# Designing a minibinder against Faecalibacterium enoyl-CoA hydratase

The target was enoyl-CoA hydratase from Faecalibacterium.

Target sequence: MEMSYPPKILHVGDFALFPKTVSASDVTLFAGVSGDMNPLYLNETYGQHSSYKMRLVPSMLIASMMGGAVNRLLRPSSCPVERRFSVRKPMQVGDTLTTRAEVREIDEEKGQVRVELTAYNAAGELVMQGESVEDVRMCRGGEER

Starting binder sequence: PRVRVIELDPETARDLAPLIAATSRGISELREPGDEVIVRLGERSASAIVNAEGEIEITIRFA

The predicted pose of the binder on its target:
Amino acid sequence: MEMSYPPKILHVGDFALFPKTVSASDVTLFAGVSGDMNPLYLNETYGQHSSYKMRLVPSMLIASMMGGAVNRLLRPSSCPVERRFSVRKPMQVGDTLTTRAEVREIDEEKGQVRVELTAYNAAGELVMQGESVEDVRMCRGGEER
Amino acid sequence: PRVRVIELDPETARDLAPLIAATSRGISELREPGDEVIVRLGERSASAIVNAEGEIEITIRFA
């Protein structure tokens, strides 16, 4: 049985949560896709002896994963226009990142939504925060205008 | 403070992965307030800067 989803009507204050555990495999895959082979991310001993004292999750991987909360909030799809992030705390490989995405502003004339993003580790500490401007008109398949 | 601009060639960097990669590597080299890396790929860009508090701010423009 296929599931159908009703059209999503967005309101300011709508939110979604997206938890994701960042495994060593995830970081290795990110290194493979990005070509960023920094041993801070790939080598436990190297990370432990670094100034961070941990095997570090790349900030760009964290920022990319926060897009999962945007997708959950703006189902089935949207196109990012601009995203901004502030790095608040380093994150250890193996920890869980929980991202909250909340609708803060809807611009119906432009077909755009501004989404507030906040991401926490398992200890409840703020790791990264930001916002995304998303074009929601791109989800309108088959109809012009 | 140091500002580094990386221009990617759209002929050899045809998706977002090289933009993300170059930005990620550039972030690793930021040290002090005011240091910035800017990576451009056609109309897309990403930048990272160390703010006055020593925190990294990232901006990604998708077009």

Binding was never measured; all structures and effects described here are computational predictions.

## 1. Alanine 17 to glutamine

Ala17, in the binder's first helix, only grazed target Val33. Changing it to glutamine gave a predicted affinity equivalent to that of the parent sequence, which was retained. Gln17 packed against Val33 and hydrogen-bonded to its backbone, contacts that apparently added little.

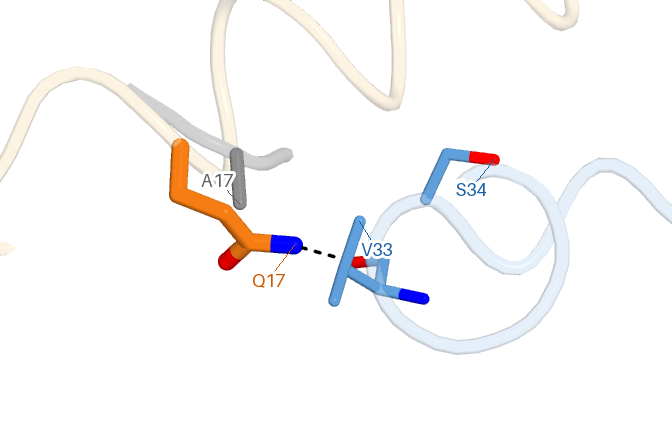
Alanine 17 to glutamine near target Val33 and Ser34, with the old side chain gray, the new one orange and target residues blue. The close-ups each come from a single predicted structure, whose polar contacts are dashed; a bond that most other predictions lack is treated as absent in the text.

## 2. Glutamate 57 to leucine and isoleucine 58 to valine

In the binder's fourth strand, Glu57 brushed target Phe85 and Ser86, while Ile58 packed against target Met60 and Phe85 and shared a backbone hydrogen bond with the latter. Predicted affinity declined, and both mutations were dropped. Leu57 rested on Ser86; Val58 kept the backbone bond but lost both packing contacts. Binder Ser24 also lost its hydrogen bond to target Asp36. Reduced hydrophobic packing was a plausible cause, although this step could not separate the mutations.

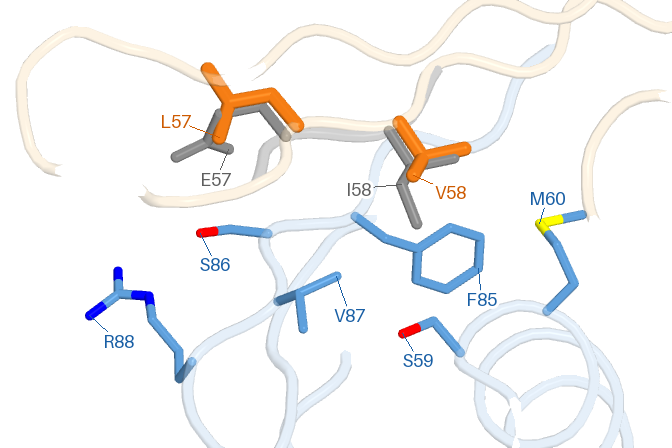
Glutamate 57 to leucine and isoleucine 58 to valine, with target Met60, Phe85 and Ser86.

## 3. Phenylalanine 62 to threonine

Phe62, in the binder's terminal loop, lay against the target strand from Pro80 to Arg83 and formed a backbone hydrogen bond with Val81. Threonine seemed to diminish affinity sharply in the prediction and was not kept. It preserved that bond and added one to the Pro80 backbone, but the packing vanished. A small polar group probably could not replace the ring's broad surface.

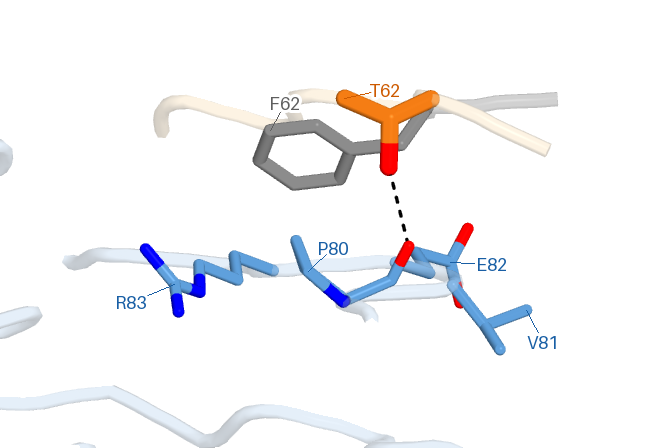
Phenylalanine 62 to threonine beside target Pro80 to Arg83.

## 4. Phenylalanine 62 to methionine

The same ring, spanning target Pro80 to Arg83, was next replaced by methionine. The expected effect was to weaken binding greatly, so phenylalanine stayed. Met62 retained the backbone bond and packed on Pro80 and Val81, but not on Glu82 or Arg83. A new hydrogen bond from binder Thr59 to target Arg84 did not compensate. Both replacements suggested a need for a large, flat side chain, beyond hydrophobicity alone.

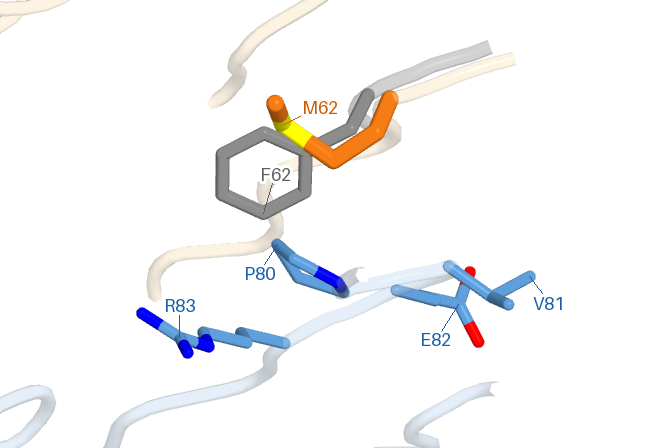
Phenylalanine 62 to methionine beside target Pro80 to Arg83.

## 5. Threonine 23 to leucine and isoleucine 60 to methionine

On the binder, helical Thr23 packed against target Met60, and Ile60 in the fourth strand made a backbone hydrogen bond with target Arg83. The variant was predicted to bind about as well as the parent sequence and was not adopted. Both contacts survived, and the new methionine also reached the target's Met60. Binder Arg25 gained packing on target Gly35, while binder Thr59 lost it on target Glu82. These nonpolar replacements appeared to be tolerated together.

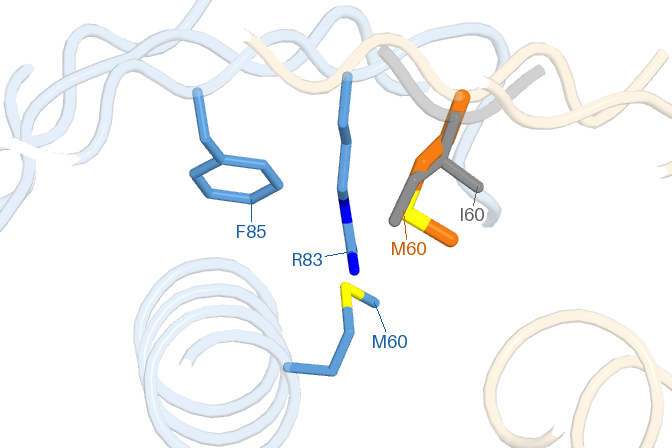
Binder isoleucine 60 to methionine, with target Met60, Arg83 and Phe85.

## 6. Alanine 21 to valine and isoleucine 27 to leucine

In the binder helix, Ala21 sat against target Ser34 and Ile27 against target Met60. Predicted affinity fell steeply, and the pair was discarded. Each new residue kept the same partner, but binder Ile20 lost its packing on target Phe30, and binder Ser24 its hydrogen bond to target Asp36. The altered side-chain shapes may have unseated the helix, though neither mutation could be blamed individually.

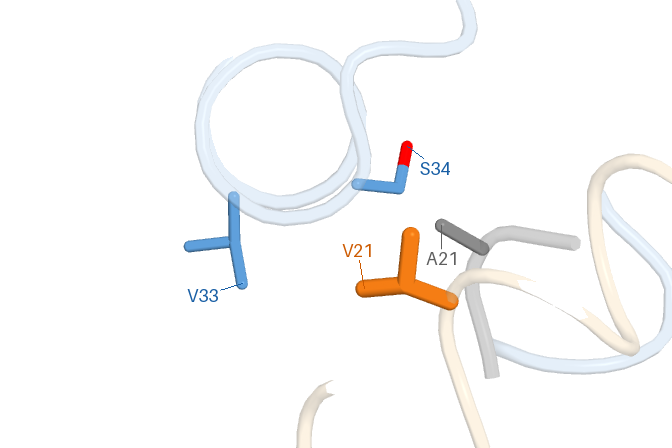
Alanine 21 to valine near target Val33 and Ser34.

## 7. Serine 24 to aspartate

Binder Ser24 hydrogen-bonded to target Asp36 and packed against target Met60. Aspartate was predicted to diminish affinity and was not carried forward. It packed on target Pro58 and Met60 and hydrogen-bonded to the backbone of Ser59 and Met60, but placed a negative charge close to Asp36. Exchanging a hydrogen bond for charge repulsion probably outweighed those gains.

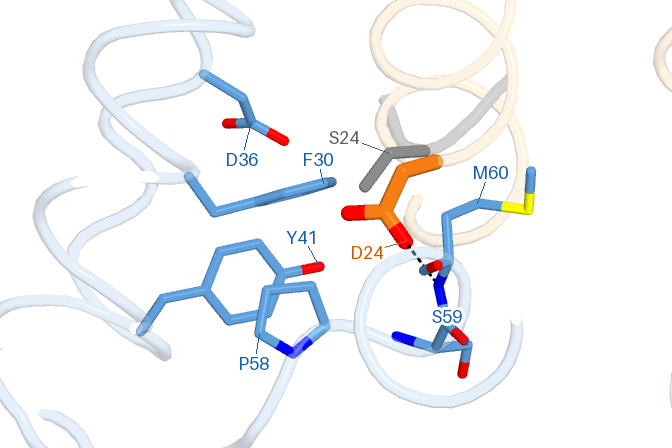
Serine 24 to aspartate among target Asp36, Pro58, Ser59 and Met60.

## 8. Glutamate 55 to glutamine and isoleucine 58 to tyrosine

On the binder strand, Glu55 formed a salt bridge with target Arg88, and Ile58 packed against target Met60 and Phe85. Together the mutations weakened modelled binding severely, and neither was kept. Gln55 lost the salt bridge and only skimmed target Ser86 to Arg88. Tyr58 kept its backbone bond, hydrogen-bonded to target Ser59 and packed on Ser59, Met60, Phe85 and Val87. The lost charge pair, crowding by the ring, or both could have been responsible.

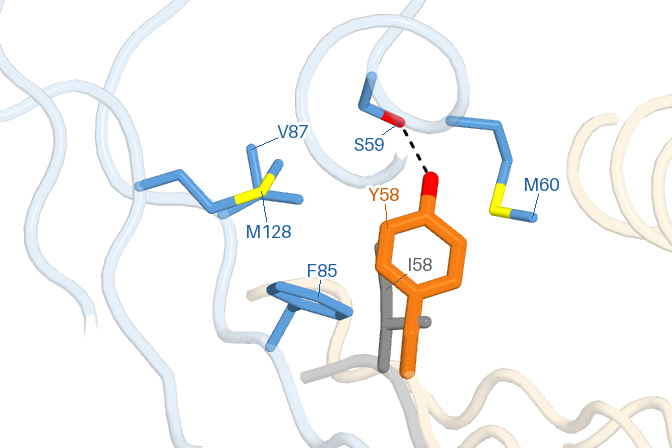
Isoleucine 58 to tyrosine among target Ser59, Met60, Phe85 and Val87.

## 9. Serine 28 to glutamine and isoleucine 56 to serine

Ser28 of the binder helix hydrogen-bonded to target Asn38 and Tyr41, while Ile56 of the strand packed on target Val87 and paired with its backbone. The variant was a far weaker predicted binder than the parent sequence and was set aside. Gln28 bonded to target Tyr41 and Tyr52 and packed on Tyr41, but left Asn38. Ser56 kept both contacts with Val87. Glutamine may have been too long, or serine too small and polar.

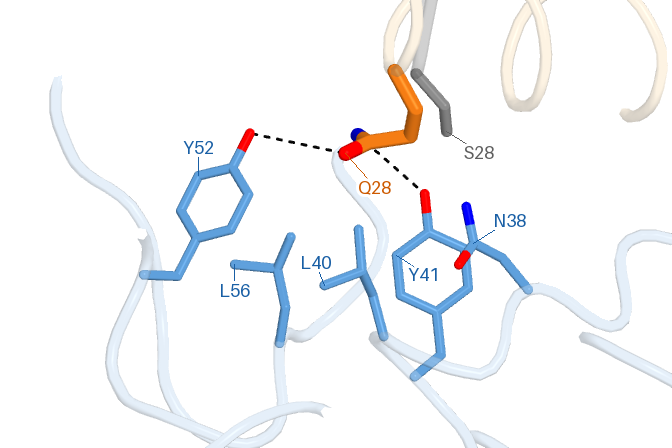
Serine 28 to glutamine near target Asn38, Tyr41 and Tyr52.

## 10. Alanine 21 to glutamate

Binder Ala21, which rested on target Ser34, became glutamate. Predicted affinity declined, so alanine was retained. Glu21 packed on target Ser34 and Gly35 without finding a charged partner. Taken with the valine-containing variant, this suggested that the helix sat too close here to accommodate a larger residue comfortably.

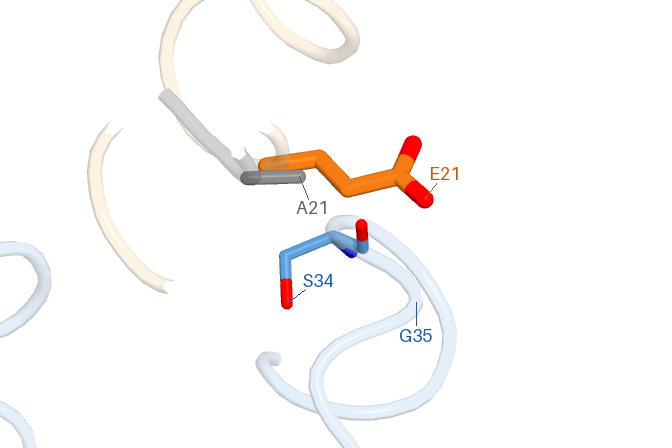
Alanine 21 to glutamate beside target Ser34 and Gly35.

## 11. Isoleucine 60 to glutamate

Binder Ile60 contributed a backbone hydrogen bond to target Arg83. Glutamate seemed to diminish predicted affinity drastically and was rejected. The variant could not be placed reliably on the target, leaving its contacts unknown. Since methionine had been tolerated, a charge in this probably nonpolar environment may have disrupted the interface or the binder's fold.

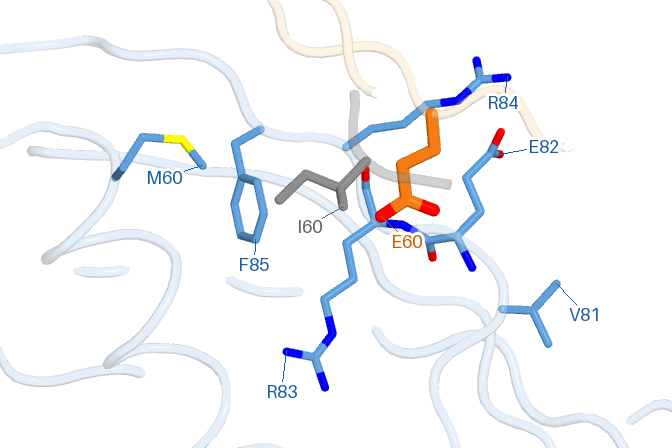
Binder isoleucine 60 to glutamate, overlaid on the parent sequence's pose, with target Met60, Arg83 and Phe85.

## 12. Isoleucine 58 to valine

Binder Ile58, packed against target Met60 and Phe85, was now shortened on its own. The computed effect was to weaken binding, and isoleucine stayed. Val58 again kept the backbone bond but lost both packing contacts. Removing one methylene group was thus enough to incur a penalty, probably by leaving a gap, and could account for the decline in step 2.

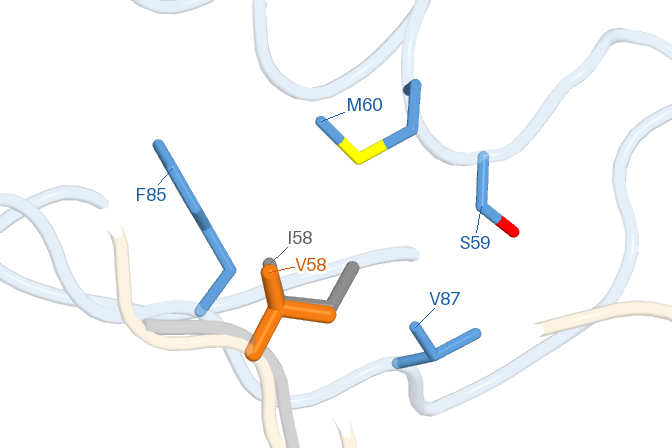
Isoleucine 58 to valine near target Met60 and Phe85.

## 13. Arginine 25 to lysine and threonine 59 to serine

Arg25 of the binder helix packed on target Asp36, and Thr59 of the strand on target Glu82 and Arg84. Predicted binding matched that of the parent sequence, which remained in place. Lys25 still met Asp36, whereas Ser59 made only glancing contact with target Arg83 and Arg84. Binder Ser24 lost its bond to Asp36, and binder Arg61 its packing on Glu82. Some contacts therefore appeared dispensable under conservative substitution.

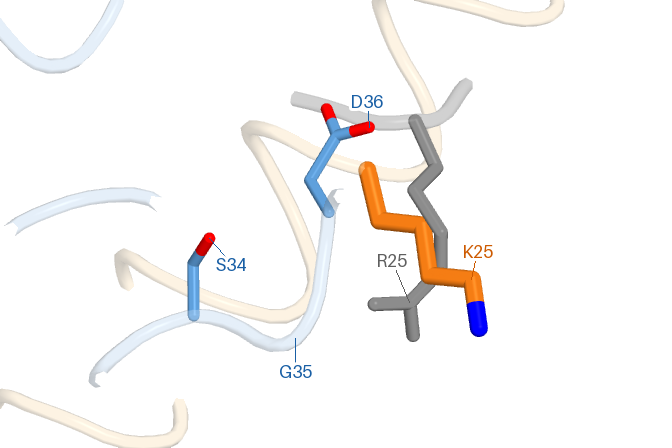
Arginine 25 to lysine beside target Ser34, Gly35 and Asp36.

## 14. Aspartate 15 to glycine

Asp15, in the loop preceding the binder helix, had no persistent contact with the target. With glycine, predicted affinity improved, and the variant became the parent sequence. Gly15 made no lasting contact either, so the interface did not explain the gain. Glycine's conformational freedom may have helped the loop position the helix.

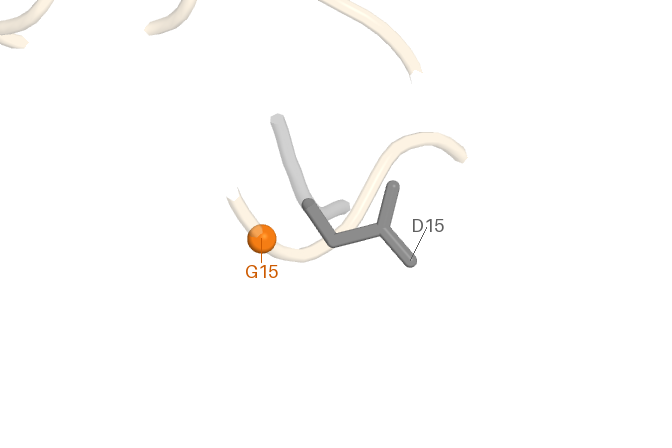
Aspartate 15 to glycine, with no target residue near enough to show.

## 15. Serine 28 to asparagine

In the new parent sequence, binder Ser28 only lightly touched target Asn38. Asparagine was predicted to enhance affinity and was carried forward alongside Gly15. It hydrogen-bonded to target Asp36, Asn38 and Tyr41 and packed against Asn38. Its amide, able to both donate and accept hydrogen bonds, seemed to have the reach for this polar cluster, which the longer glutamine of step 9 may have overshot.

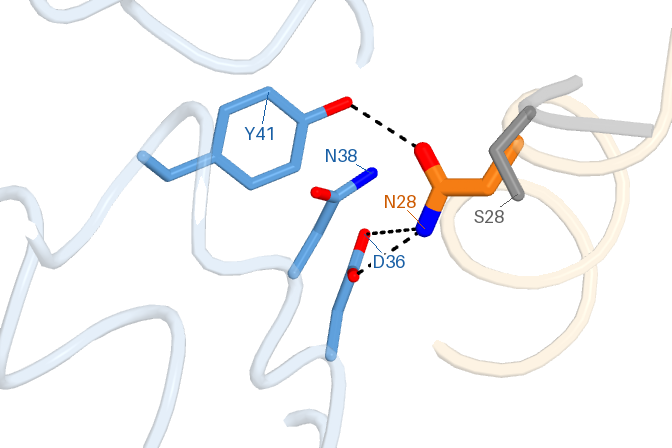
Serine 28 to asparagine among target Asp36, Asn38 and Tyr41.

## 16. Serine 24 to methionine

Binder Ser24 now packed on target Phe30, Asp36 and Met60 and hydrogen-bonded to Asp36. Methionine weakened modelled binding markedly and was dropped. It added packing on target Pro58 but lost the hydrogen bond. Binder Ile20 also left target Phe30, and binder Arg25 lost its contacts with target Ser34 and Gly35, although binder Glu55 gained packing on target Arg88. Like aspartate, methionine was probably a poor fit for a site suited to a small, neutral, polar residue.

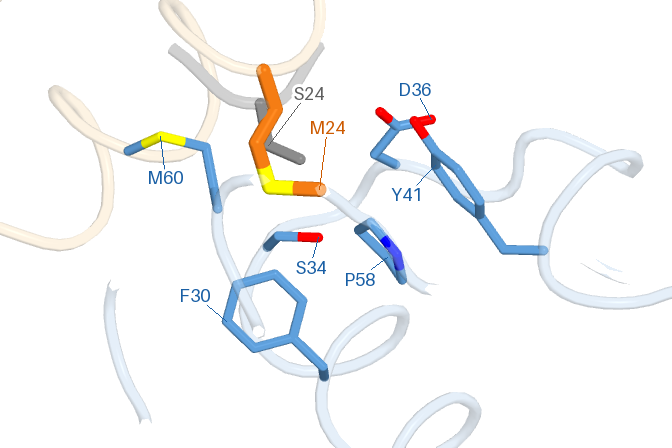
Serine 24 to methionine among target Phe30, Asp36, Pro58 and Met60.

## 17. Leucine 16 to isoleucine and valine 50 to isoleucine

Neither Leu16, in the binder helix, nor Val50, in its third strand, touched the target consistently. The double mutant was a stronger predicted binder and became the parent sequence. Neither isoleucine made steady target contact, leaving the gain unexplained by the interface. Better packing within the binder was possible, but the credit could not be divided between the mutations.

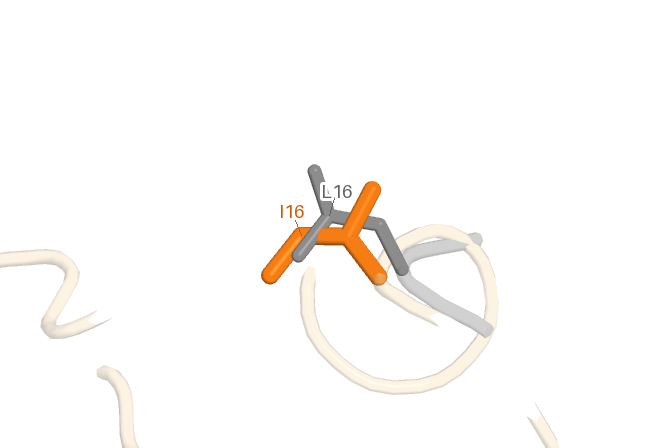
Leucine 16 to isoleucine, with no target residue within drawing range.

## 18. Arginine 25 to histidine and glutamate 55 to aspartate

Binder Arg25 hydrogen-bonded to the backbone of target Ser34 and packed on Gly35 and Asp36, while binder Glu55 formed its salt bridge with target Arg88. Predicted affinity dropped far below that of the parent sequence, and both mutations were discarded. His25 kept the packing but bonded to the backbone of Gly35 and Asp36 instead, and Asp55 preserved the salt bridge. These contacts did not readily explain so large a loss; shorter reach at either position, or the reduced positive charge at 25, may have contributed.

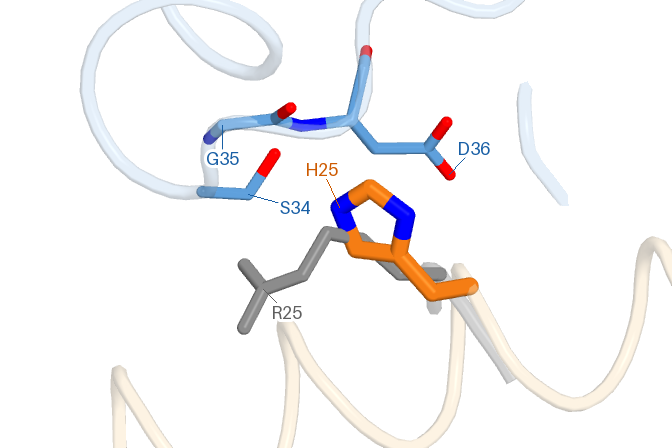
Arginine 25 to histidine beside target Ser34, Gly35 and Asp36.

## The final design and what the target favored

The best design carried Gly15, Ile16, Asn28 and Ile50. It was predicted to bind far better than the starting binder, with a confidently modelled interface, although Asn28 was the only new residue in steady contact with the target.

Final binder sequence: PRVRVIELDPETARGIAPLIAATSRGINELREPGDEVIVRLGERSASAIINAEGEIEITIRFA

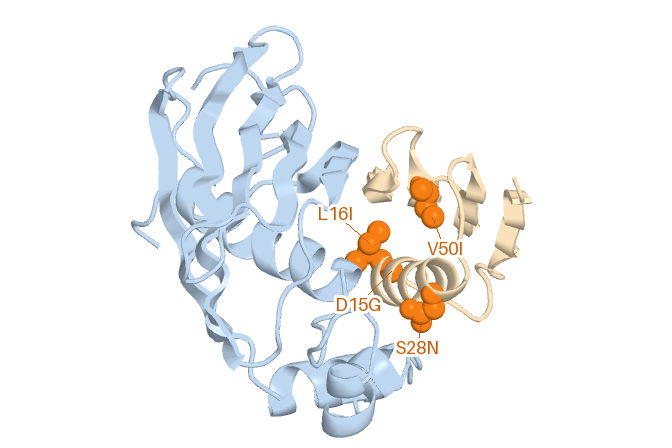
The final complex, with the target pale blue, the binder pale orange and side chains that differ from the start as orange spheres.

The predictions favored a binder strand paired with the target backbone at Val81, Arg83, Phe85 and Val87. Along it, they favored an aromatic ring at 62, isoleucine at 58 against target Met60 and Phe85, and a nonpolar residue at 60. Binder Ile56 covered target Val87, and binder Glu55 and Arg61 formed salt bridges with target Arg88 and Glu82, although these three were never tested individually.

In the helix, binder Ile20, Thr23 and Ile27 packed around target Met60. The predictions favored alanine at 21, serine at 24, a long basic residue at 25, and asparagine at 28 to engage target Asp36, Asn38 and Tyr41. They argued against enlarging binder position 21 or 24, placing an acid at 24 or 60, shortening 58, or removing the ring at 62. Additional contacts alone did not ensure better predicted binding, and positions away from the interface also mattered.